# Mutations in a nanobody designed against Psychrobacter TorD

The target was the cytoplasmic chaperone TorD from Psychrobacter, or possibly one domain of it.

Target sequence: MREIDKLLSPLEALQKAVETAGGQTELAKSIDPNQEKLKQQNIWNWLNRDKKTSAKWVVKVSQATGVSCHELRPDIFPEPANDPSNQQDLA

Starting nanobody, numbered sequentially rather than by antibody convention: EVQLVESGGGLVQAGGSLRLSCAASGFTVSNNNMYWYRQAPGKEREWVAAILTSGTANYADSVKGRFTISRDNSKNTVYLQMNSLKPEDTAVYYCNVLIRLGGGRSRDYWGQGTQVTVSS

Co-folded model of the target and the binder:
């Protein structure tokens, strides 16, 4: 197994994003302040049922938390150049 | 090379205070979300606090109002001020950063940890 294959799993990346935001409710509010379309229960389902971030919301999760789209959903964002979070790669 | 070195742990009586430091090298703390985690014997590592690049600080419910995360960008250092300590805060405390490596990839870096022991 290569070192690249040992990076964060999609579930681990999602957990990091939730912790970054301060909790499931806090993540939902940071993305959708009125919570009309995204609620704590949706994030609970991603963590416990789907084991990955929803494709619909992955870009906004990445923008809110700094966890890259590639880490959250490598199946959707396999090419880093198309990842909106690449603008945060500079040290 | 990325390095995180925690310090400031020790033995303290319940109700007391400690200030942990995380000296960082190989990256700029203000450009990265920074985290504190802790691990008590026999338990899984748990998240304690985060400070975002914006300066926003977020906390686990168990420490809200008692702990404060901060940073000093001129010293490239992150702090955890722990007040009103309880025996259940006893743990090894770890500083952590998720660093962008380029190309959309990231790597988790952890310090060695510093022991905090709160006696009743």
């Amino acid at each position: 197994m290569r070192e690249i294959d040992k990076l964060l799993s999609p579930l681990e990346a999602l957990q990091k994003a939730v912790e970054t935001a301060g909790g499931q409710t806090e993540l939902a509010k940071s993305i959708d302040p009125n919570q009309e379309k995204l609620k704590q229960q949706n994030i609970w389902n991603w963590l416990n049922r789907d084991k990955k971030t929803s494709a619909k919301w992955v870009v906004k999760v990445s923008q809110a938390t700094g966890v890259s789209c590639h880490e959250l959903r490598p199946d959707i964002f396999p090419e880093p150049a198309n990842d909106p979070s690449n603008q945060q790669d500079l040290a | 090379e990325v390095q995180l070195v925690e310090s400031g742990g020790g033995l303290v009586q319940a109700g007391g205070s400690l200030r942990l430091s995380c000296a960082a090298s190989g990256f700029t703390v203000s450009n990265n979300n920074m985290y504190w985690y802790r691990q008590a014997p026999g338990k899984e590592r748990e998240w304690v606090a985060a400070i975002l690049t914006s300066g926003t600080a977020n906390y686990a419910d168990s420490v809200k109002g008692r702990f404060t995360i901060s940073r000093d960008n001129s010293k490239n250092t992150v702090y955890l001020q722990m007040n009103s300590l309880k025996p259940e805060d006893t743990a090894v405390y770890y500083c952590n950063v998720l660093i962008r490596l380029g190309g959309g990839r990231s790597r988790d870096y952890w310090g060695q940890g510093t022991q905090v022991t709160v006696s009743s």

All structures and outcomes below were computational predictions, and none was confirmed by experiment.

## Trial 1: S106T

Binder S106 in CDR3, which hydrogen-bonded to target E71, was changed to threonine. By the model, the variant was about as likely to bind as the starting design, which remained the baseline. T106 rested against E71 without the hydrogen bond, and binder K64 gained a salt bridge with target E26. These changes may have balanced out.

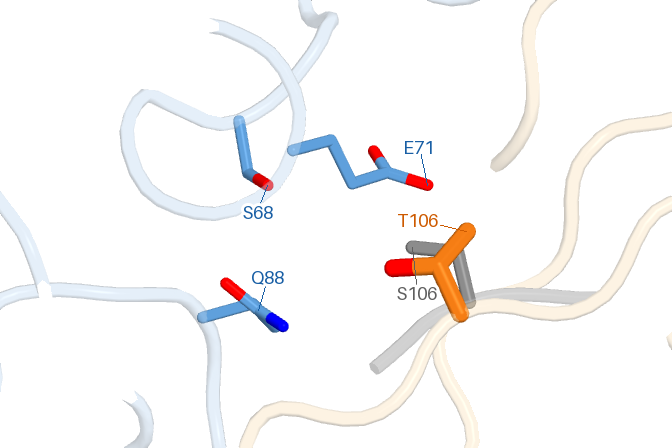
S106T with target S68, E71 and Q88, showing the old side chain in gray, the new in orange and target residues in blue. The close-ups each come from a single predicted structure, whose polar contacts are dashed; the text goes by what most predictions agree on, which may be fewer bonds.

## Trial 2: N33T

In CDR1, threonine replaced N33, which had hydrogen-bonded to the backbone of target T65. The model judged binding less likely, and the mutation was dropped. T33 only grazed target T20 and made no bond to T65, perhaps because its branched side chain could not position the hydroxyl suitably.

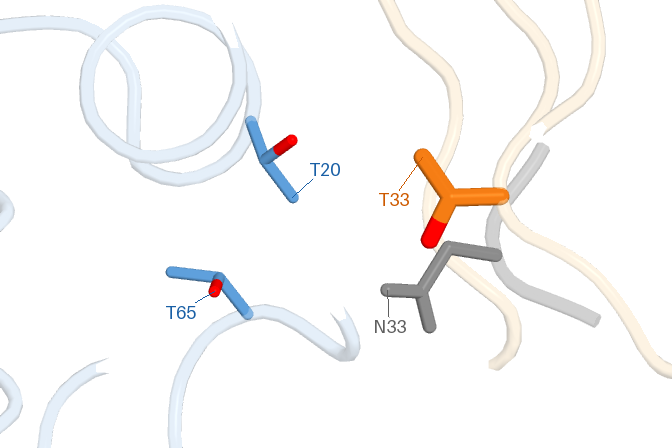
N33T beside target T20 and T65.

## Trial 3: Y35G

Y35 in CDR1 lay against target K16 and T20 and hydrogen-bonded to the latter. With glycine there, the design was far less likely to bind in the model, so tyrosine stayed. No reliable binding arrangement emerged. Removing the whole side chain probably left a gap against the target helix.

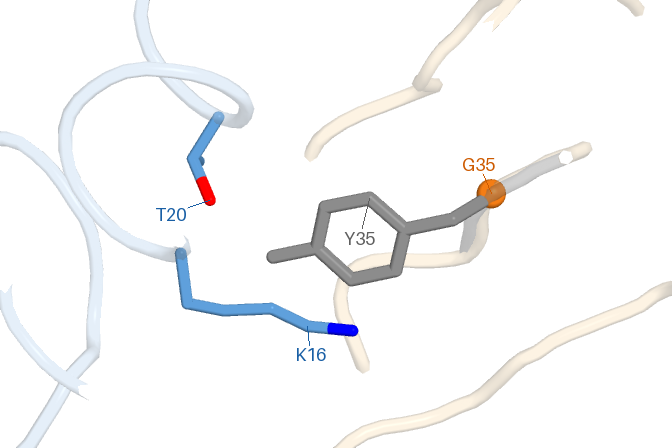
Y35G laid onto the baseline pose, with target K16 and T20.

## Trial 4: A57T

A57 in CDR2, which had no consistent contact with the target, became threonine. The predicted likelihood of binding hardly moved, and the baseline stood. T57 did not engage the target either, which probably explained the indifference, although binder S106 gained packing against target E71.

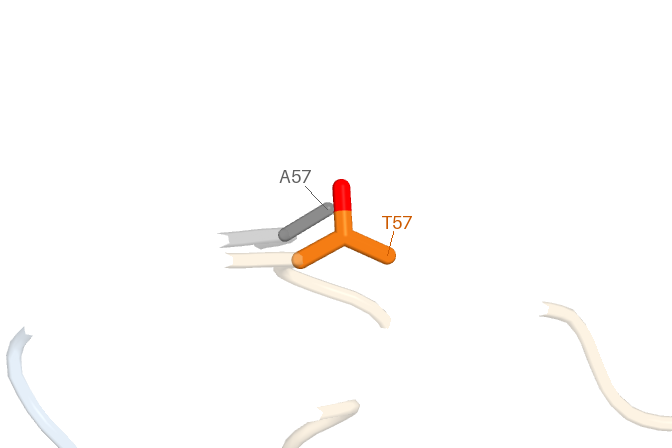
A57T, with no target residue near enough to be drawn.

## Trial 5: L52G

Glycine replaced L52, a CDR2 residue that leaned on target T20. The model rated this variant far less likely to bind, and it was discarded. The nanobody could no longer be placed with confidence, suggesting that nonpolar cover over T20 helped anchor it, though glycine may also have loosened the loop.

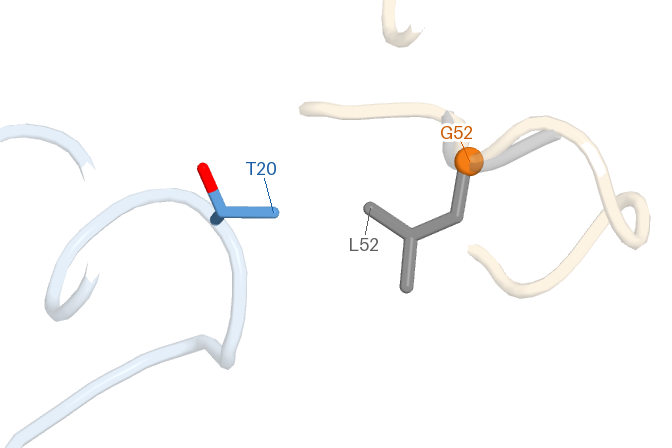
L52G superimposed on the baseline pose, with target T20.

## Trial 6: Y35L and I99V

Binder Y35, which contacted target K16 and T20, became leucine, while I99 in CDR3, which had no stable contact, became valine. The pair made binding more likely by the model and entered the baseline.

L35 lightly touched target K16, E19 and T20, and V99 remained unengaged. Binder N33 gained packing against target T20, as did binder L98 against target V67. Leucine may have preserved bulk that glycine lacked while letting its neighbors settle closer, but neither mutation could be credited alone.

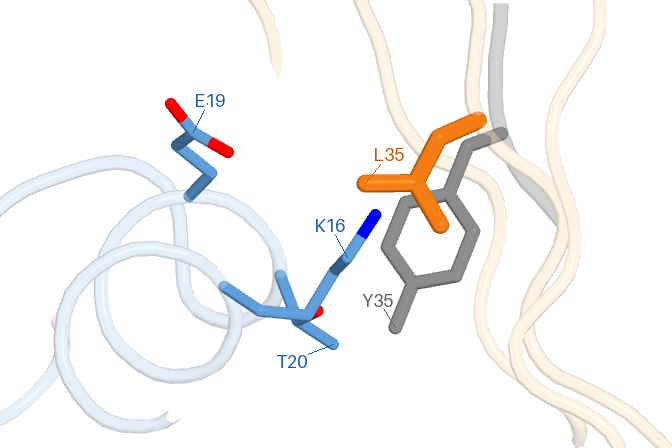
Y35L facing target K16, E19 and T20.

## Trial 7: L52M

Binder L52, still resting on target T20, was exchanged for methionine. Binding was predicted to be about equally likely, and leucine was retained. M52 packed against the same threonine, so another sizeable hydrophobic side chain apparently served as well.

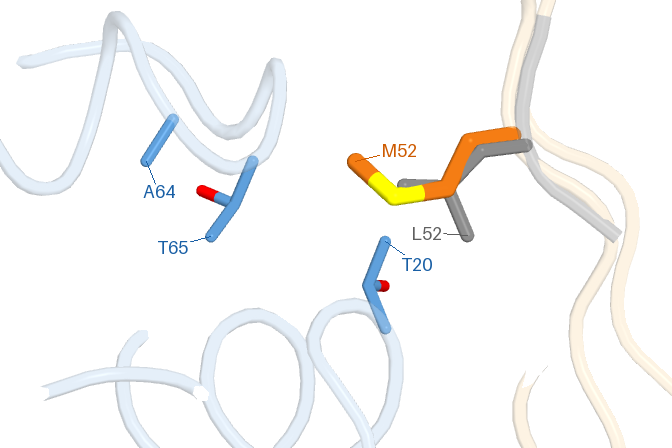
L52M near target T20, A64 and T65.

## Trial 8: D108W

D108 in CDR3 formed a salt bridge with target K16 and sat against target L8. Substituting tryptophan left the design far less likely to bind, according to the model, and the baseline was unchanged. The predicted complex was too uncertain to assign contacts. Loss of the charge pair and crowding by the large ring were both plausible causes.

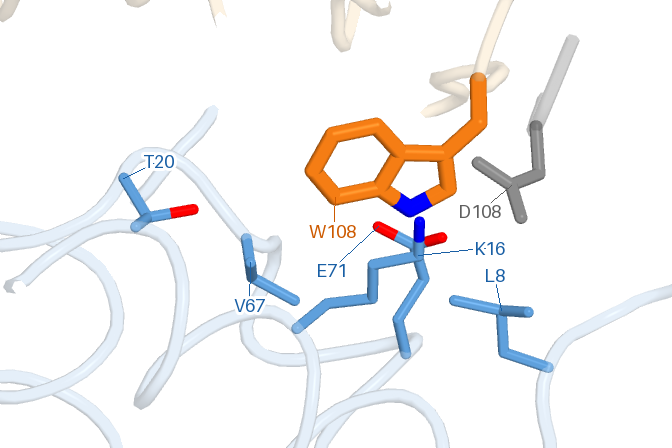
D108W with target L8, K16, T20, V67 and E71.

## Trial 9: G102D and D108M

In CDR3, G102, which had no regular target partner, became aspartate, and D108, the partner of target L8 and K16, became methionine. The model found the double mutant less likely to bind, and neither change was kept.

D102 made no lasting contact. M108 lay against L8 and K16 but could not form a salt bridge. Hydrogen bonds from binder Y37 to target K16 and from the binder G104 backbone to target S68 also disappeared. Together with D108W, this suggested that the charge at 108 mattered, although G102D may have contributed.

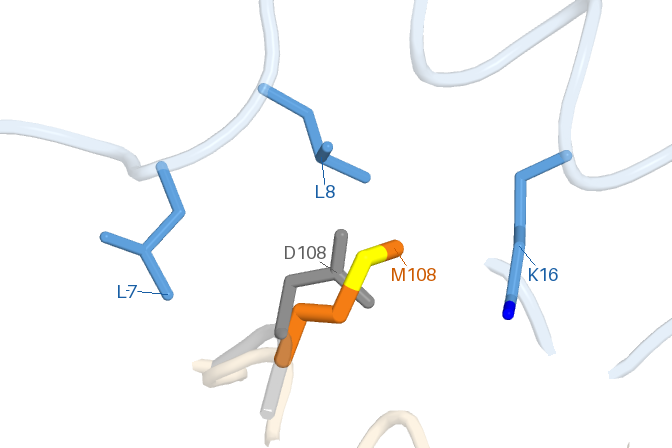
D108M alongside target L7, L8 and K16.

## Trial 10: S106Q

Binder S106, hydrogen-bonded to target E71, was changed to glutamine. This design was more likely to bind by the model and became the baseline.

Q106 hydrogen-bonded to the backbones of target G66 and S68 and to the S68 side chain, and packed against S68 and E71. Binder G104 lost its backbone bond to S68. The longer amide side chain probably reached polar groups in this target loop that serine and threonine could not.

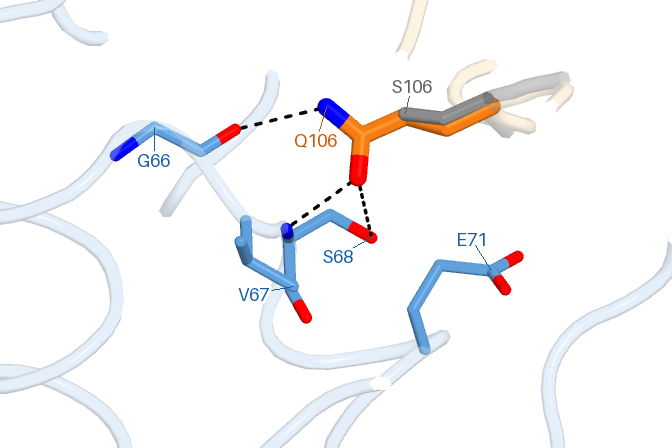
S106Q with target G66, V67, S68 and E71.

## Trial 11: N33S

Serine replaced binder N33, which touched target T20 and bonded to the target backbone at T65. The modelled chance of binding was essentially unchanged, so asparagine stayed. S33 gave up the T20 contact but kept the hydrogen bond, which may have been the more important feature. Elsewhere, binder A50 met target T20, binder D108 formed a backbone-to-backbone bond with target K6, and binder R105 left target P80.

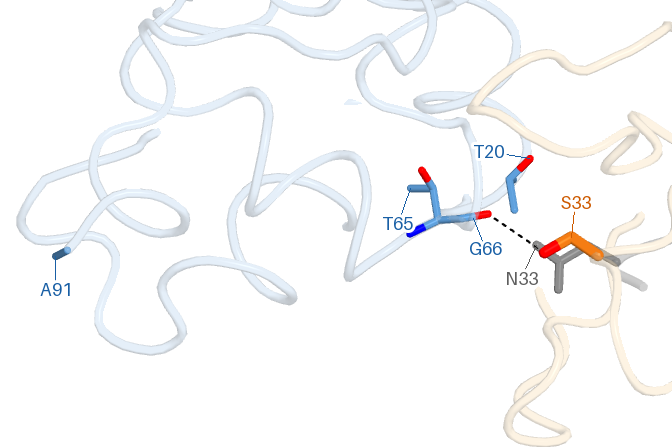
N33S near target T20, T65, G66 and A91.

## Trial 12: N33D

Binder N33, with the same contacts to target T20 and T65, next became aspartate. By the model, binding was less likely, and the variant was set aside.

D33 still touched T20 but lost the T65 bond, plausibly because a carboxylate cannot donate a hydrogen bond to a backbone carbonyl. Binder R105 traded packing on target P80 for a salt bridge with target E79, the binder Q106 backbone bonded to target E71, and binder R107 parted from target L7.

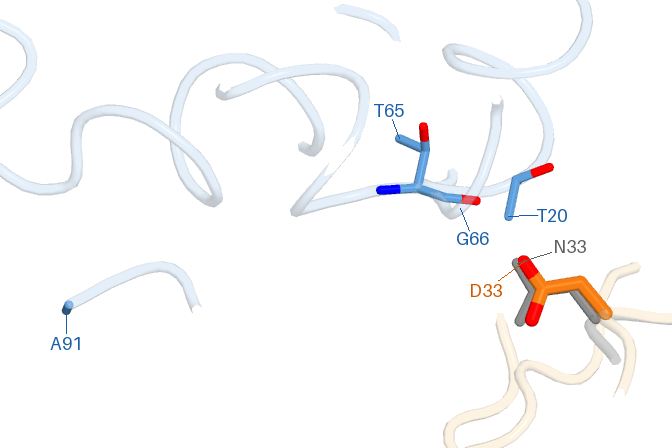
N33D near target T20, T65, G66 and A91.

## Trial 13: T53I and Q106S

T53 in CDR2, which lay against target L90 and bonded to its backbone, became isoleucine. Binder Q106, which engaged target G66, S68 and E71, reverted to serine. The combination was predicted to be far less likely to bind and was not carried forward.

I53 held no steady contact, S106 merely brushed glutamine's former partners, and binder R107 lost its packing on target L7. Undoing S106Q probably accounted for part of the drop, but the two effects were not separated.

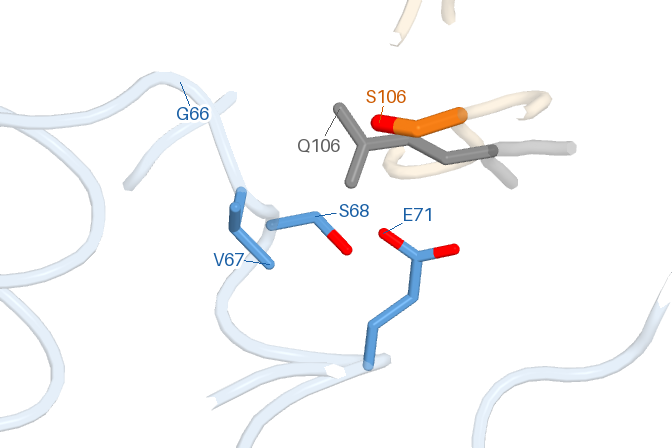
Q106S with target G66, V67, S68 and E71.

## Trial 14: T53V

Binder T53, the partner of target L90, was changed on its own to valine. The model considered binding about as likely as before, and threonine remained. V53 only skimmed target L90 and A91, while binder Y109 gained contact with target I4. The hydrogen bond to the target's C-terminal tail therefore seemed dispensable.

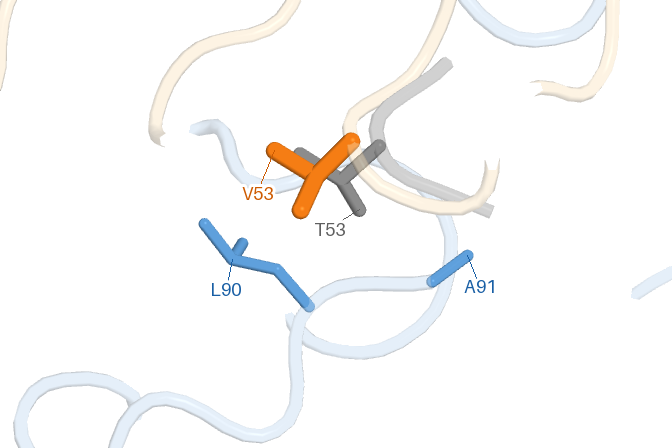
T53V beside target L90 and A91.

## Trial 15: L52S

Serine took the place of binder L52, which covered target T20. The result was less likely to bind in the model and was not adopted. S52 had no persistent contact with the target. Alongside the glycine and methionine variants, this pointed to a need for a nonpolar side chain long enough to reach T20.

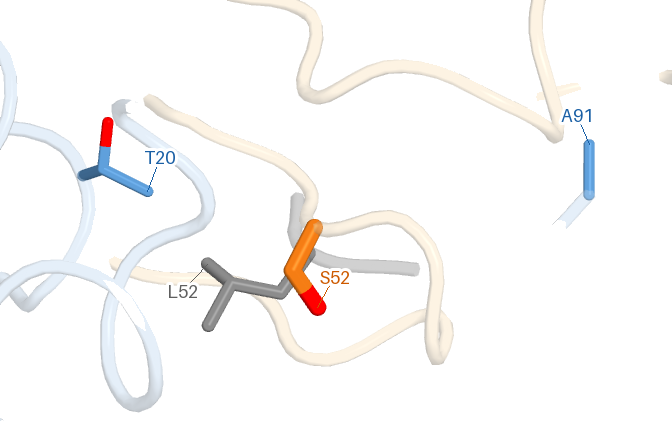
L52S with target T20 and A91.

## Trial 16: R105Q

R105 in CDR3, which rested on target P80, became glutamine. Predicted binding was neither appreciably more nor less likely, leaving the baseline as it was. Q105 made only glancing contact with target L7, H70, E71 and P80, suggesting that arginine's charge and packing had added little.

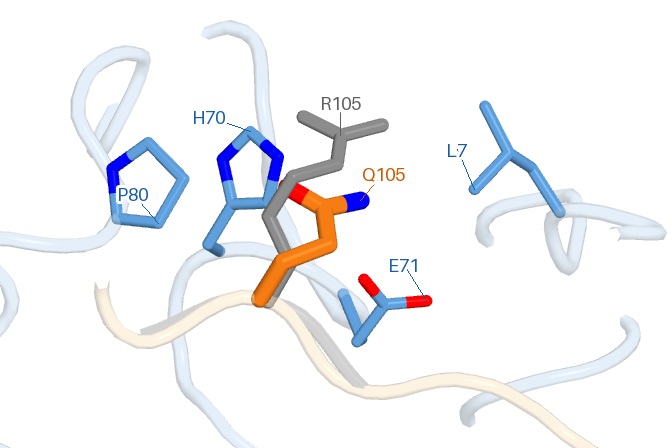
R105Q among target L7, H70, E71 and P80.

## Trial 17: L98H

L98 in CDR3, which sat against target L8 and V67, was mutated to histidine. The model made this variant less likely to bind, and leucine was kept. H98 touched L8 and both packed against and hydrogen-bonded to target E71, but lost V67. The new bond probably did not repay the cost of placing a polar ring in a largely hydrophobic patch.

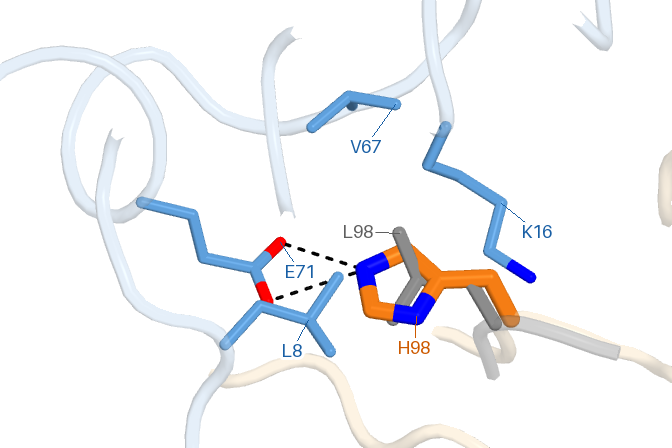
L98H with target L8, K16, V67 and E71.

## Trial 18: L98F

Binder L98, in contact with target L8 and V67, was then mutated to phenylalanine. Binding became more likely by the model, and the mutation joined the baseline.

F98 kept both contacts and extended to target K16 and E71, so the larger nonpolar ring probably filled the patch more completely. Binder A50 and R100 gained packing on target T20 and G66, respectively, and binder G104 recovered its backbone bond to target S68. Binder Q106 lost its bonds to the G66 backbone and the S68 side chain, along with its packing on S68.

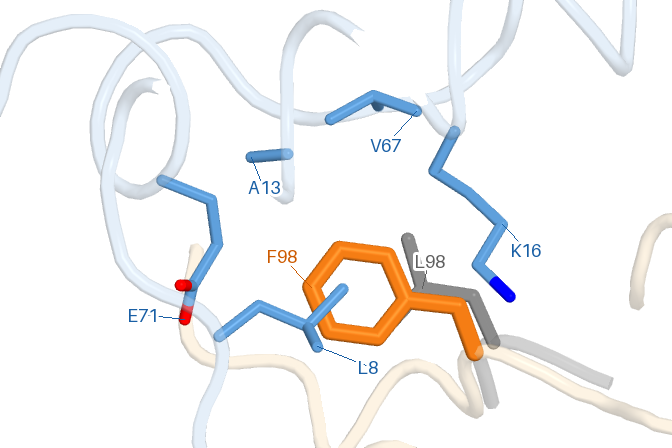
L98F with target L8, A13, K16, V67 and E71.

## The design carrying Y35L, L98F, I99V and S106Q

The best design combined these four mutations. By the model, it was far more likely to bind than the starting nanobody, and its interface was predicted with confidence.

Final sequence: EVQLVESGGGLVQAGGSLRLSCAASGFTVSNNNMLWYRQAPGKEREWVAAILTSGTANYADSVKGRFTISRDNSKNTVYLQMNSLKPEDTAVYYCNVFVRLGGGRQRDYWGQGTQVTVSS

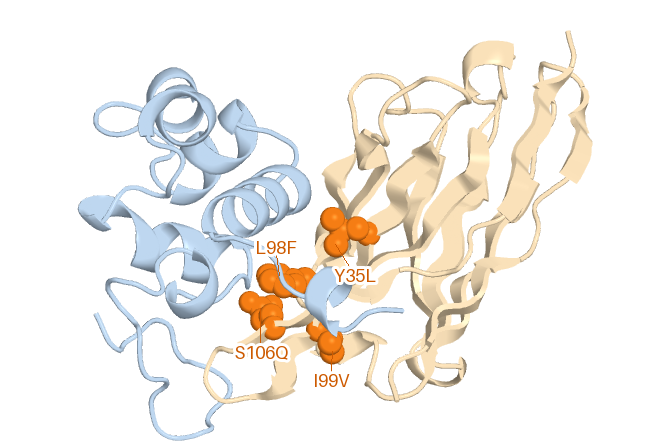
The whole final complex, with the target in pale blue, the binder in pale orange and side chains differing from the start as orange spheres.

## What the predictions favored against TorD

The predictions favored hydrophobic cover over the target helix bearing K16 and T20 and over nearby target L8 and V67. Binder position 98 did best with phenylalanine, and position 52 accepted leucine or methionine. Position 35 appeared to need bulk, although leucine was tested only together with I99V.

Polar contacts complemented this packing. The model preferred aspartate at binder position 108, opposite target K16, and asparagine or serine at 33, bonded to the target T65 backbone. At 106 it favored glutamine, which ended beside target S68 and E71. Binder Y37, W47, N58 and N96 also contacted the target stretch from K16 to G22, and binder R107 paired with target E71, but their importance was untested.

The changes to avoid in the binder were glycine at 35 or 52, serine at 52, histidine at 98, threonine or aspartate at 33, tryptophan and probably other uncharged residues at 108, and T53I combined with Q106S. The single mutations T53V, A57T and R105Q made little predicted difference.